Designing a minibinder against a DUF2513 protein

Near the end of the target's last helix sits an arginine, a long, positively charged side chain among mostly hydrophobic neighbors. The target is a DUF2513 domain-containing protein from Marinilactibacillus psychrotolerans, and the binder is a 76-residue helical miniprotein. All structures and binding outcomes here are computed, with none measured in the lab.

Target: MDYFDLYKQVLIVIREERPRDGQSLIKEMNQKNVILEALNEGVGSDLLVQFTFETLENLIEENLIKGKIVRTKEGTLYTIEHLTTAGHQYLQYTKDPTTKEKIKSVLREEGIPMTPQALTKVIARLVL

Starting binder: DKLDEKINRFLSRFLKRLIEEYKDNPEMHEVFKELYEVISDKSLSEKERSKKLMEVQKKFSYVKKSIVLREFLGLN

Modelled complex:
């Protein structure tokens, strides 16, 4: 499973479909190739839901998505408002494969792990 | 936490280069200086840093968006 595609698809779904909560997000994500391909490869659906919510939490915490994370005794609830400026810029600059590879090359050269989390943190701090 | 430190150290070096590069452009020089001060301040939590970065963005909202990211990618 390509976690960069998962991050990208979550942001796209929020921009285009405007899900307002975690369940609505999962409903939209279940139709996307990143999820369908993972299911075909044998990744469990519960695990894919877990990965999607972890991605959502990371994106809210890094301020790419405007939303809230509410921990309750019955589980975690999410509200989803919209993408921030950083969220939109993430989609703009990672859409081009050449730009994506340029970011990867620079982060590799600097010894920063090339993970979706690291890319998210870098973009969030540079969006000014 | 250690990831945050590595990223902030890299960004501090990058911003310091931009400050020198733009020293003859007072408007942009001030923008990069204020960003540098927030990124390089080791006394801030990451939540506090994020809040201060948004305050700098709001203060300089008249500047072209994502100018630091554009410089990072070599896009002009």

That arginine is the target's Arg125. At the start, the binder surrounds it with salt bridges from Asp4 and Glu46, a hydrogen bond from Asn8, and packing from Leu11, Ile39 and Leu53. The binder's first helix also runs past the target's Glu110 and Ile112, while its fourth lies against the target's Tyr93, Ile103, Val106 and Leu126. Each round alters the binder and compares it with the working design, the best one so far.

What happens on changing valine 68 to isoleucine in the fourth helix? Prediction: binding is unchanged. Both side chains pack against the target's Leu126, so the extra carbon appears to be tolerated without adding anything useful. The working design keeps valine.

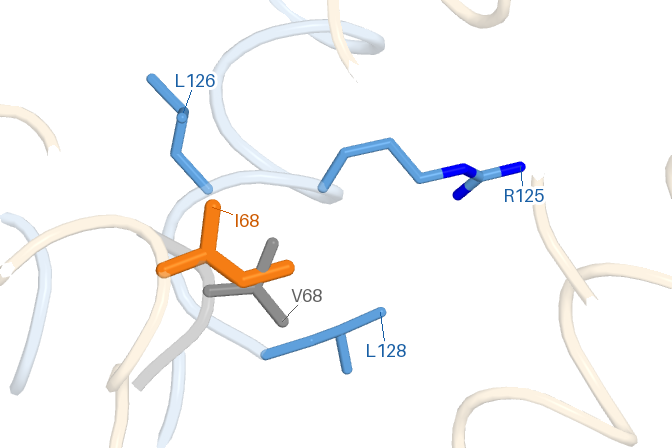
Valine 68 to isoleucine beside the target's Arg125, Leu126 and Leu128, with the old side chain gray, the new one orange and target residues blue. Here and below, any dashes link polar atoms that lie close in one sampled model; the discussion ignores those that don't recur across predictions.

How does the binder fare with phenylalanine 10 to isoleucine in the first helix, together with glutamine 57 to lysine in the third? Prediction: it binds more tightly, and both changes are kept. Position 10 stays against the target's Glu110 but trades the target's Val106 and Ile112 for Leu107. Lys57 rests on the target's Leu128, as glutamine did, and adds hydrogen bonds to the backbone of the target's Ala124 and Val127. A positive amine suits the exposed carbonyls at a helix end, but neither change can be credited alone.

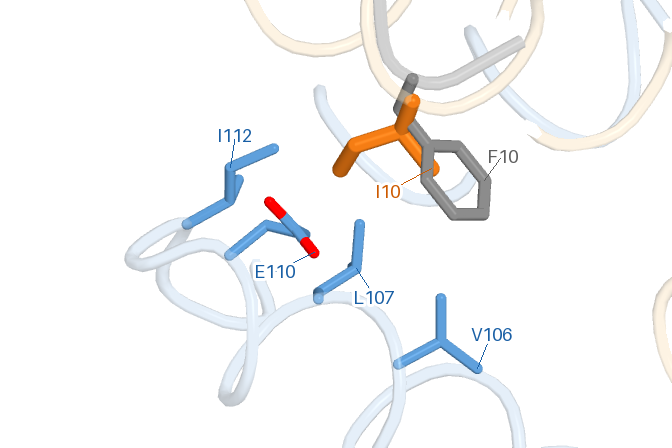
Phenylalanine 10 to isoleucine, with the target's Val106, Leu107, Glu110 and Ile112.

What about serine 40 to lysine in the second helix? Prediction: binding is reduced, so serine stays. Neither residue makes lasting contact with the target. Elsewhere, the binder's Lys65 loses its hold on the target's Leu128, but the contacts do not show why.

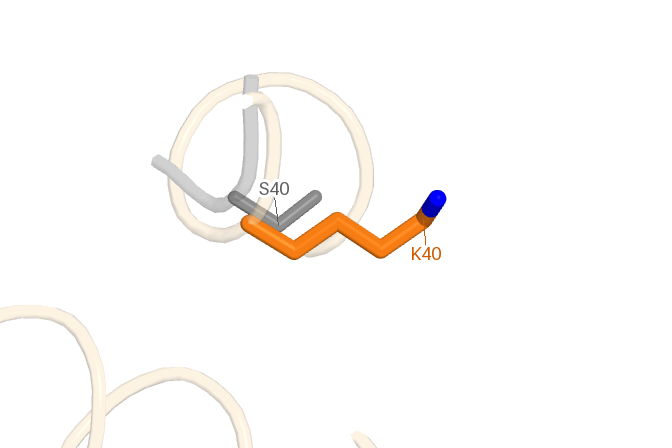
Serine 40 to lysine, with no target residue near enough to draw.

What does isoleucine 10 to methionine do? Prediction: a gain, which enters the working design. Methionine keeps the contacts with the target's Leu107 and Glu110 and also reaches its Ile112. A flexible, unbranched side chain may settle more easily where the target's helix turns into a loop.

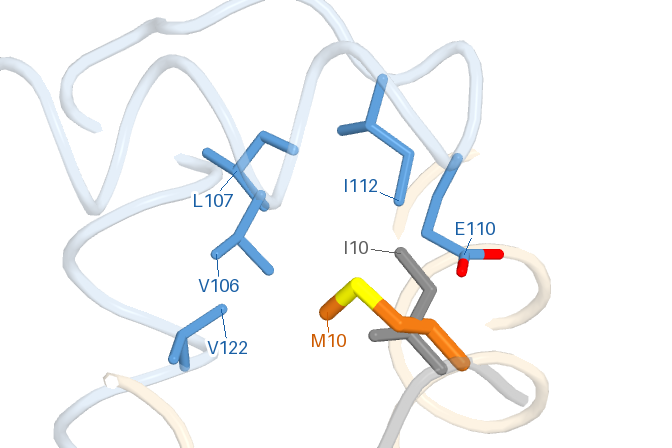
Isoleucine 10 to methionine among the target's Val106, Leu107, Glu110, Ile112 and Val122.

How does the first helix respond to leucine 3 to phenylalanine? Prediction: the binder binds much more weakly, and leucine is retained. The ring meets the same target residues, Gln117, Ala118 and Lys121, but the binder's neighboring Asp4 loses its salt bridge to the target's Arg125 and its packing on Lys121. The bulkier side chain may nudge this end of the helix out of place.

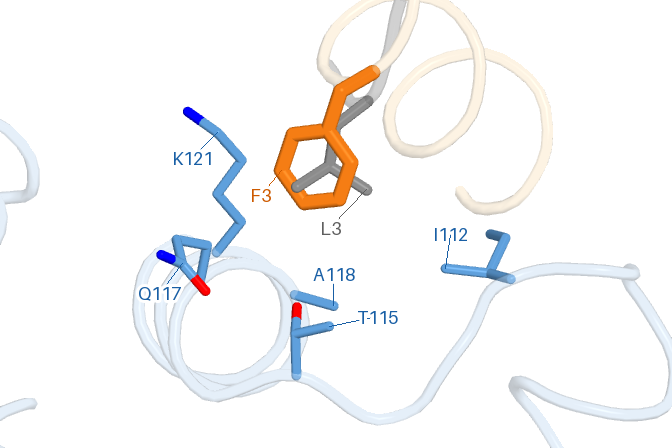
Leucine 3 to phenylalanine near the target's Ile112, Gln117, Ala118 and Lys121.

What follows from glycine 74 to serine and leucine 75 to valine in the binder's tail? Prediction: a loss, and neither is kept. Position 74 has no stable target contact either way. Leu75 lies against the target's Tyr93 and Lys102, whereas the shorter valine holds on to neither. That lost packing could be responsible, though so could removing a flexible glycine just after a helix.

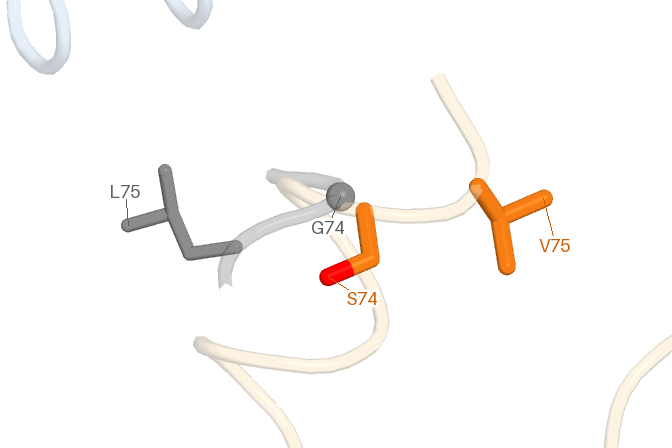
Glycine 74 to serine and leucine 75 to valine, with the old binder laid onto the new pose and no target residue near enough to draw.

What is the effect of leucine 73 to isoleucine in the fourth helix? Prediction: strongly disfavored by the calculation, so Leu73 remains. Leucine touches the target's Tyr93 and Ile103, while isoleucine keeps only Ile103. The binder's Leu75 also comes away from the target's Tyr93. The two isomers are equally large, which suggests that shape matters: isoleucine branches right beside the backbone, leucine farther out.

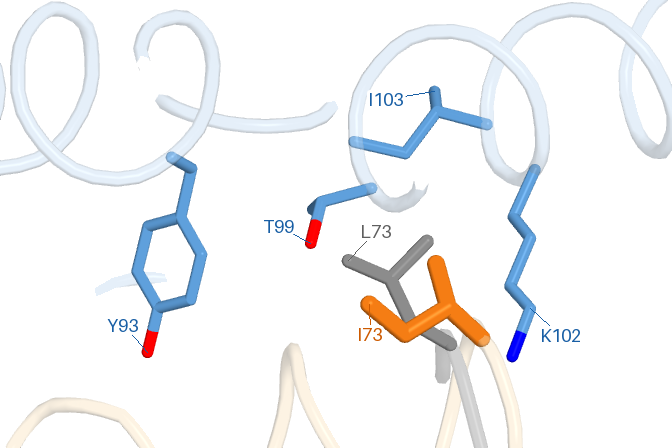
Leucine 73 to isoleucine, with the target's Tyr93, Thr99, Lys102 and Ile103.

What comes of arginine 13 to serine in the first helix? Prediction: binding is about the same, and the working design keeps arginine. The salt bridge to the target's Glu110 disappears and nothing replaces it. The pair probably contributes little, as is common for surface charges that water can satisfy just as well.

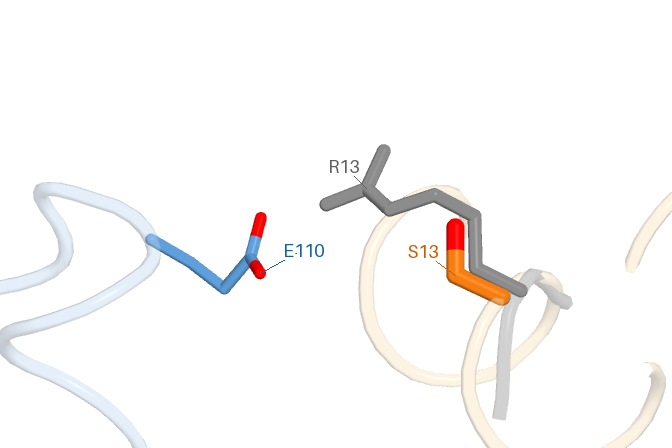
Arginine 13 to serine opposite the target's Glu110.

What if the fourth helix takes phenylalanine 72 to tyrosine? Prediction: a large loss, and the change is dropped. Phenylalanine sits among the target's Val106, Val122 and Leu126, and tyrosine loses the Val122 contact. The binder's Lys65 also separates from the target's Leu128. This nonpolar pocket likely offers the added hydroxyl neither room nor a hydrogen-bonding partner.

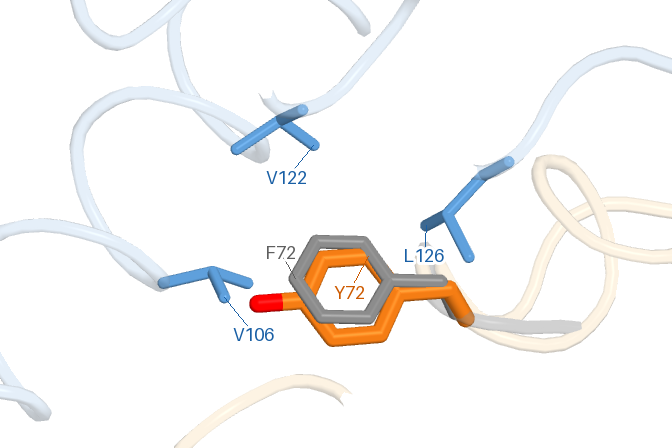
Phenylalanine 72 to tyrosine against the target's Val106, Val122 and Leu126.

How does methionine 10 to asparagine turn out? Prediction: binding is improved, and Asn10 joins the working design. Asparagine gives up packing on the target's Leu107 and Glu110, stays against its Ile112, and forms a hydrogen bond to the Glu110 backbone. With the target's helix ending here, a small amide that satisfies an exposed backbone group may be worth more than hydrophobic bulk.

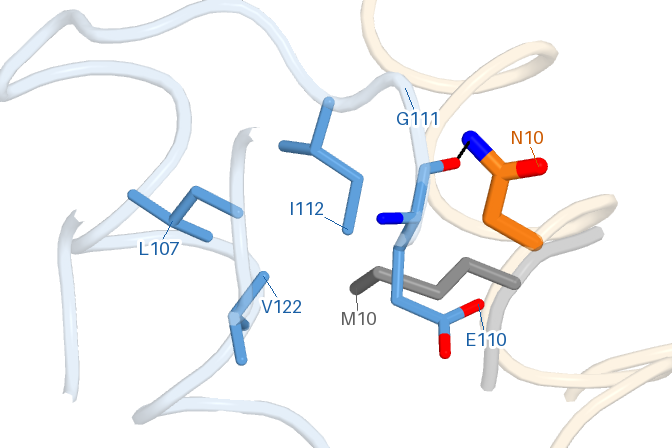
Methionine 10 to asparagine, with the target's Leu107, Glu110, Gly111, Ile112 and Val122.

What happens when arginine 13 to histidine is paired with leucine 35 to glutamate in the second helix? Prediction: much weaker binding, so both are discarded. His13 lacks the salt bridge to the target's Glu110. Leu35 packs against the target's Leu128, while glutamate leaves it and only grazes the target's Arg125 and Leu126. Since serine at 13 lost the same bridge at no apparent cost, the charge at hydrophobic position 35 is the likelier cause, though it is not tested alone.

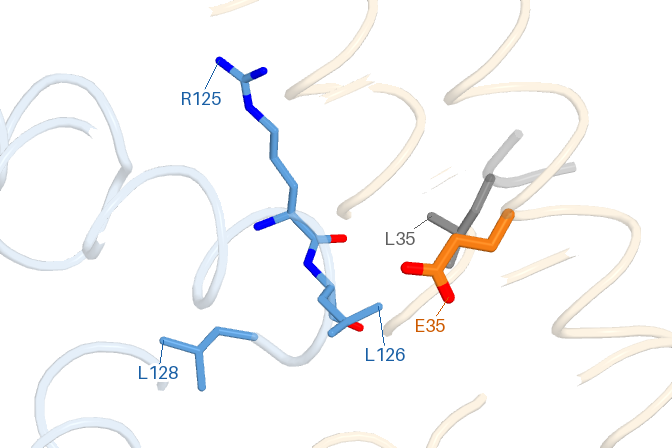
Leucine 35 to glutamate near the target's Arg125, Leu126 and Leu128.

What does lysine 57 to tyrosine bring? Prediction: binding is sharply reduced, and lysine stays. Lys57 hydrogen-bonds to the backbone of the target's Ala124 and Val127 and lies along its Leu128. The variant cannot be placed reliably on the target, so its contacts are unknown. A rigid ring may simply be unable to follow the path of a slender lysine or glutamine.

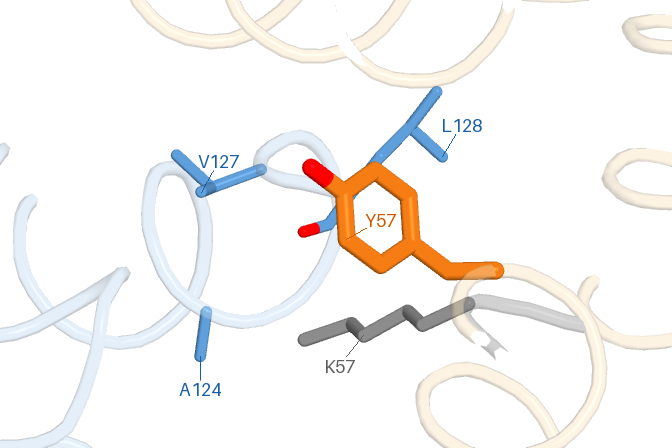
Lysine 57 to tyrosine, laid onto the earlier design's pose beside the target's Ala124, Val127 and Leu128.

What about lysine 33 to arginine in the second helix, along with tyrosine 62 to phenylalanine in the loop after the third? Prediction: the pair is heavily disfavored by the calculation and is not carried forward. Neither original residue has a persistent target contact, and the variant's position on the target is uncertain. The contacts leave this result unexplained, though an effect on the binder's own fold is possible.

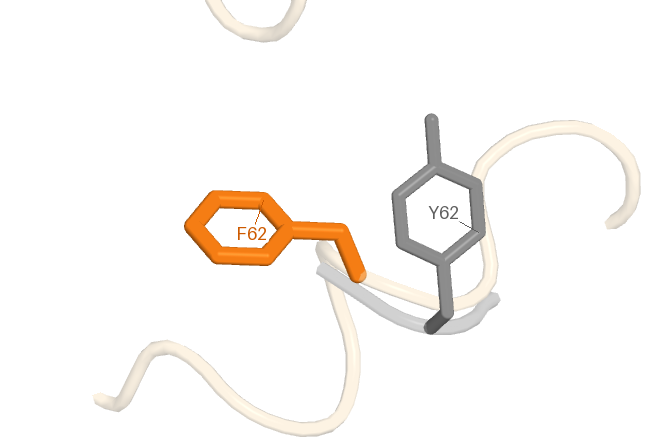
Tyrosine 62 to phenylalanine, laid onto the earlier design's pose, with no target residue near enough to draw.

How does aspartate 4 to glutamate play out in the first helix? Prediction: the binder binds more weakly, so Asp4 is retained. Aspartate forms salt bridges with the target's Lys121 and Arg125, despite lying near its negative Glu62. Glutamate escapes that like charge but keeps only the Arg125 bridge, and the binder's Asn10 loses its hydrogen bond. The shorter acid seems better placed to serve both positive partners.

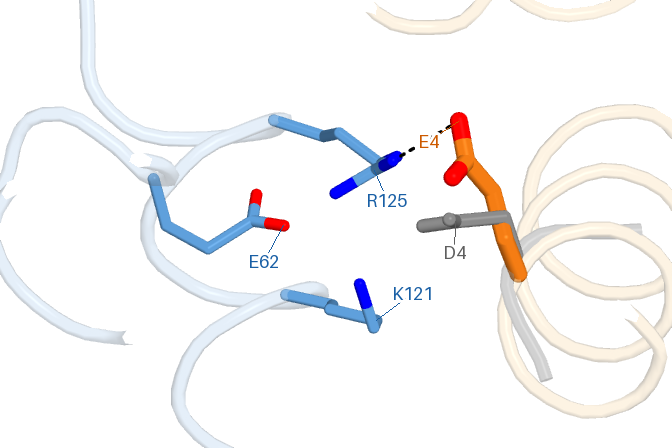
Aspartate 4 to glutamate among the target's Glu62, Lys121 and Arg125.

What results from lysine 65 to asparagine in the loop before the fourth helix? Prediction: a loss, and the working design keeps lysine. Lys65 packs against the target's Thr85 and Leu128 and pairs backbone to backbone with Leu128. Asparagine loses all of this and only brushes the target's Tyr93. Lysine's long carbon stem may help seat the loop against the target's final residue.

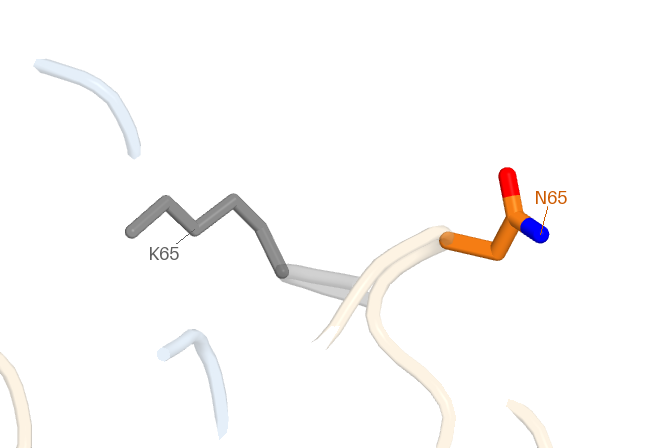
Lysine 65 to asparagine, with the old binder laid onto the new pose and no target residue near enough to draw.

What is the outcome of leucine 3 to isoleucine? Prediction: binding is greatly reduced, and leucine remains. Leu3 nestles against the target's Pro113, Gln117, Ala118 and Lys121, whereas isoleucine makes only glancing contact with the target's Ile112 and Pro113. The binder's Asn10 and Ser50 also lose their hydrogen bonds to the target. Taken with the phenylalanine result, this suggests a site that selects for leucine's shape as well as its hydrophobicity.

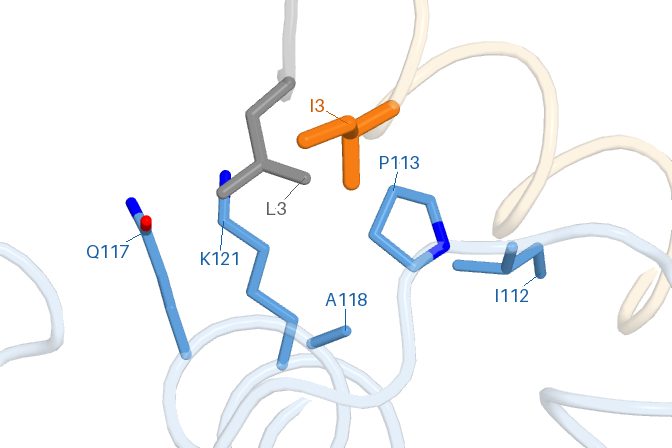
Leucine 3 to isoleucine, with the target's Ile112, Pro113, Gln117, Ala118 and Lys121.

What happens with leucine 73 to valine plus glycine 74 to alanine? Prediction: a large loss, and neither is adopted. Leu73 now packs on the target's Ile103 and Val106. Valine shifts to the target's Thr99 and Lys102, with a backbone hydrogen bond to the latter, while position 74 only skims Lys102 before and after. Valine branches like isoleucine and may fit poorly for the same reason, but the alanine could share responsibility.

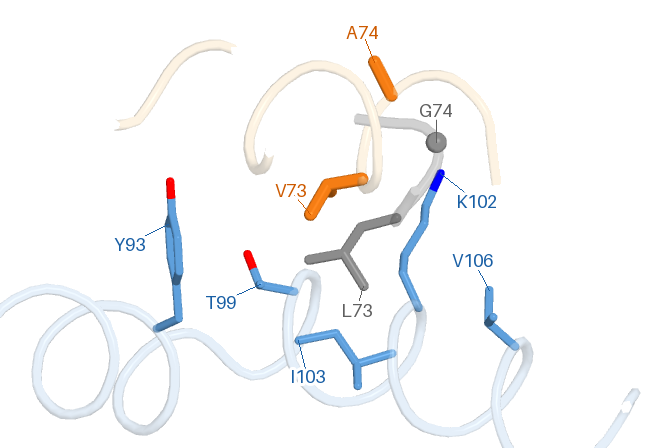
Leucine 73 to valine and glycine 74 to alanine, near the target's Tyr93, Thr99, Lys102, Ile103 and Val106.

How does the first helix take leucine 11 to lysine? Prediction: far weaker binding, so leucine stays. Leu11 packs against the target's Val122, Arg125 and Leu126, and no trustworthy arrangement emerges for the variant. Lysine would presumably bury a positive charge among hydrophobic side chains, next to an arginine that repels it.

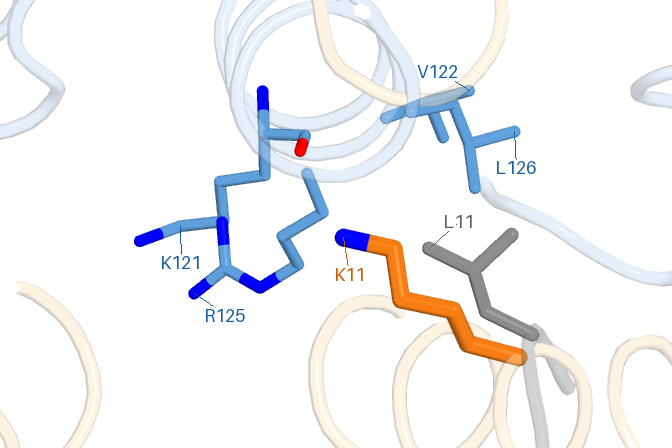
Leucine 11 to lysine, laid onto the earlier design's pose by the target's Lys121, Val122, Arg125 and Leu126.

What does leucine 73 to alanine do? Prediction: strongly disfavored by the calculation, and Leu73 is kept. The variant has no dependable placement on the target, but a lone methyl group is unlikely to replace leucine's packing on the target's Ile103 and Val106. Together, the substitutions here suggest that both leucine's reach and its branching pattern matter.

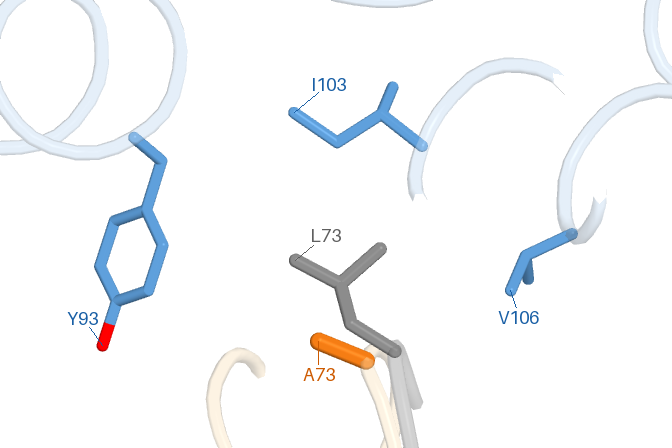
Leucine 73 to alanine, laid onto the earlier design's pose near the target's Tyr93, Ile103 and Val106.

The best design overall differs from the start by phenylalanine 10 to asparagine and glutamine 57 to lysine. It is predicted to bind much more tightly than the starting binder, and its interface is modelled with confidence.

Final binder: DKLDEKINRNLSRFLKRLIEEYKDNPEMHEVFKELYEVISDKSLSEKERSKKLMEVKKKFSYVKKSIVLREFLGLN

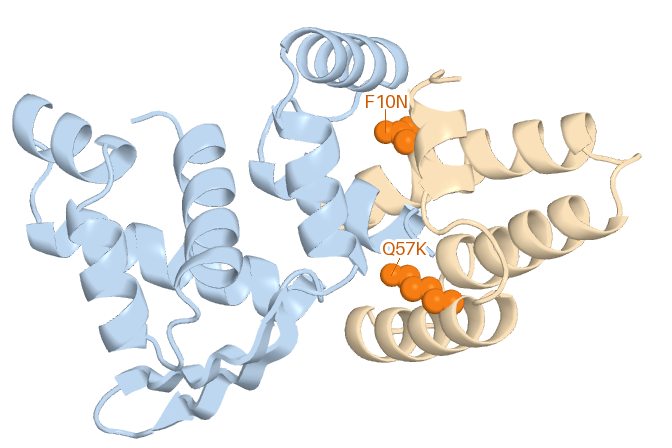
The whole final complex, with the target pale blue, the binder pale orange and the side chains that differ from the start as orange spheres.

The predictions favor a closely fitted hydrophobic core against this target. The binder's Leu11 and Phe72 cover the target's Val122 and Leu126, its Leu73 meets the target's Ile103 and Val106, and its Leu3 sits between the target's Pro113 and Lys121. Even similar side chains are disfavored at binder positions 3, 72 and 73, whereas 68 accepts valine or isoleucine.

Around that core, the predictions favor polar groups of a particular length: aspartate at binder position 4 for the target's Lys121 and Arg125, asparagine at 10 for the backbone of the target's Glu110, and lysines at 57 and 65 around the target's chain end. The binder's Asn8 and Glu46 also engage the target's Arg125, though neither is varied, and the salt bridge from binder position 13 appears dispensable.

The calculations argue against a positive charge at binder position 11 and probably a negative one at 35, rings at 3 or 57, a hydroxyl on the ring at 72, and side chains that branch beside the backbone at 3 or 73. They also advise care away from the interface, where even mild changes can bring a predicted loss.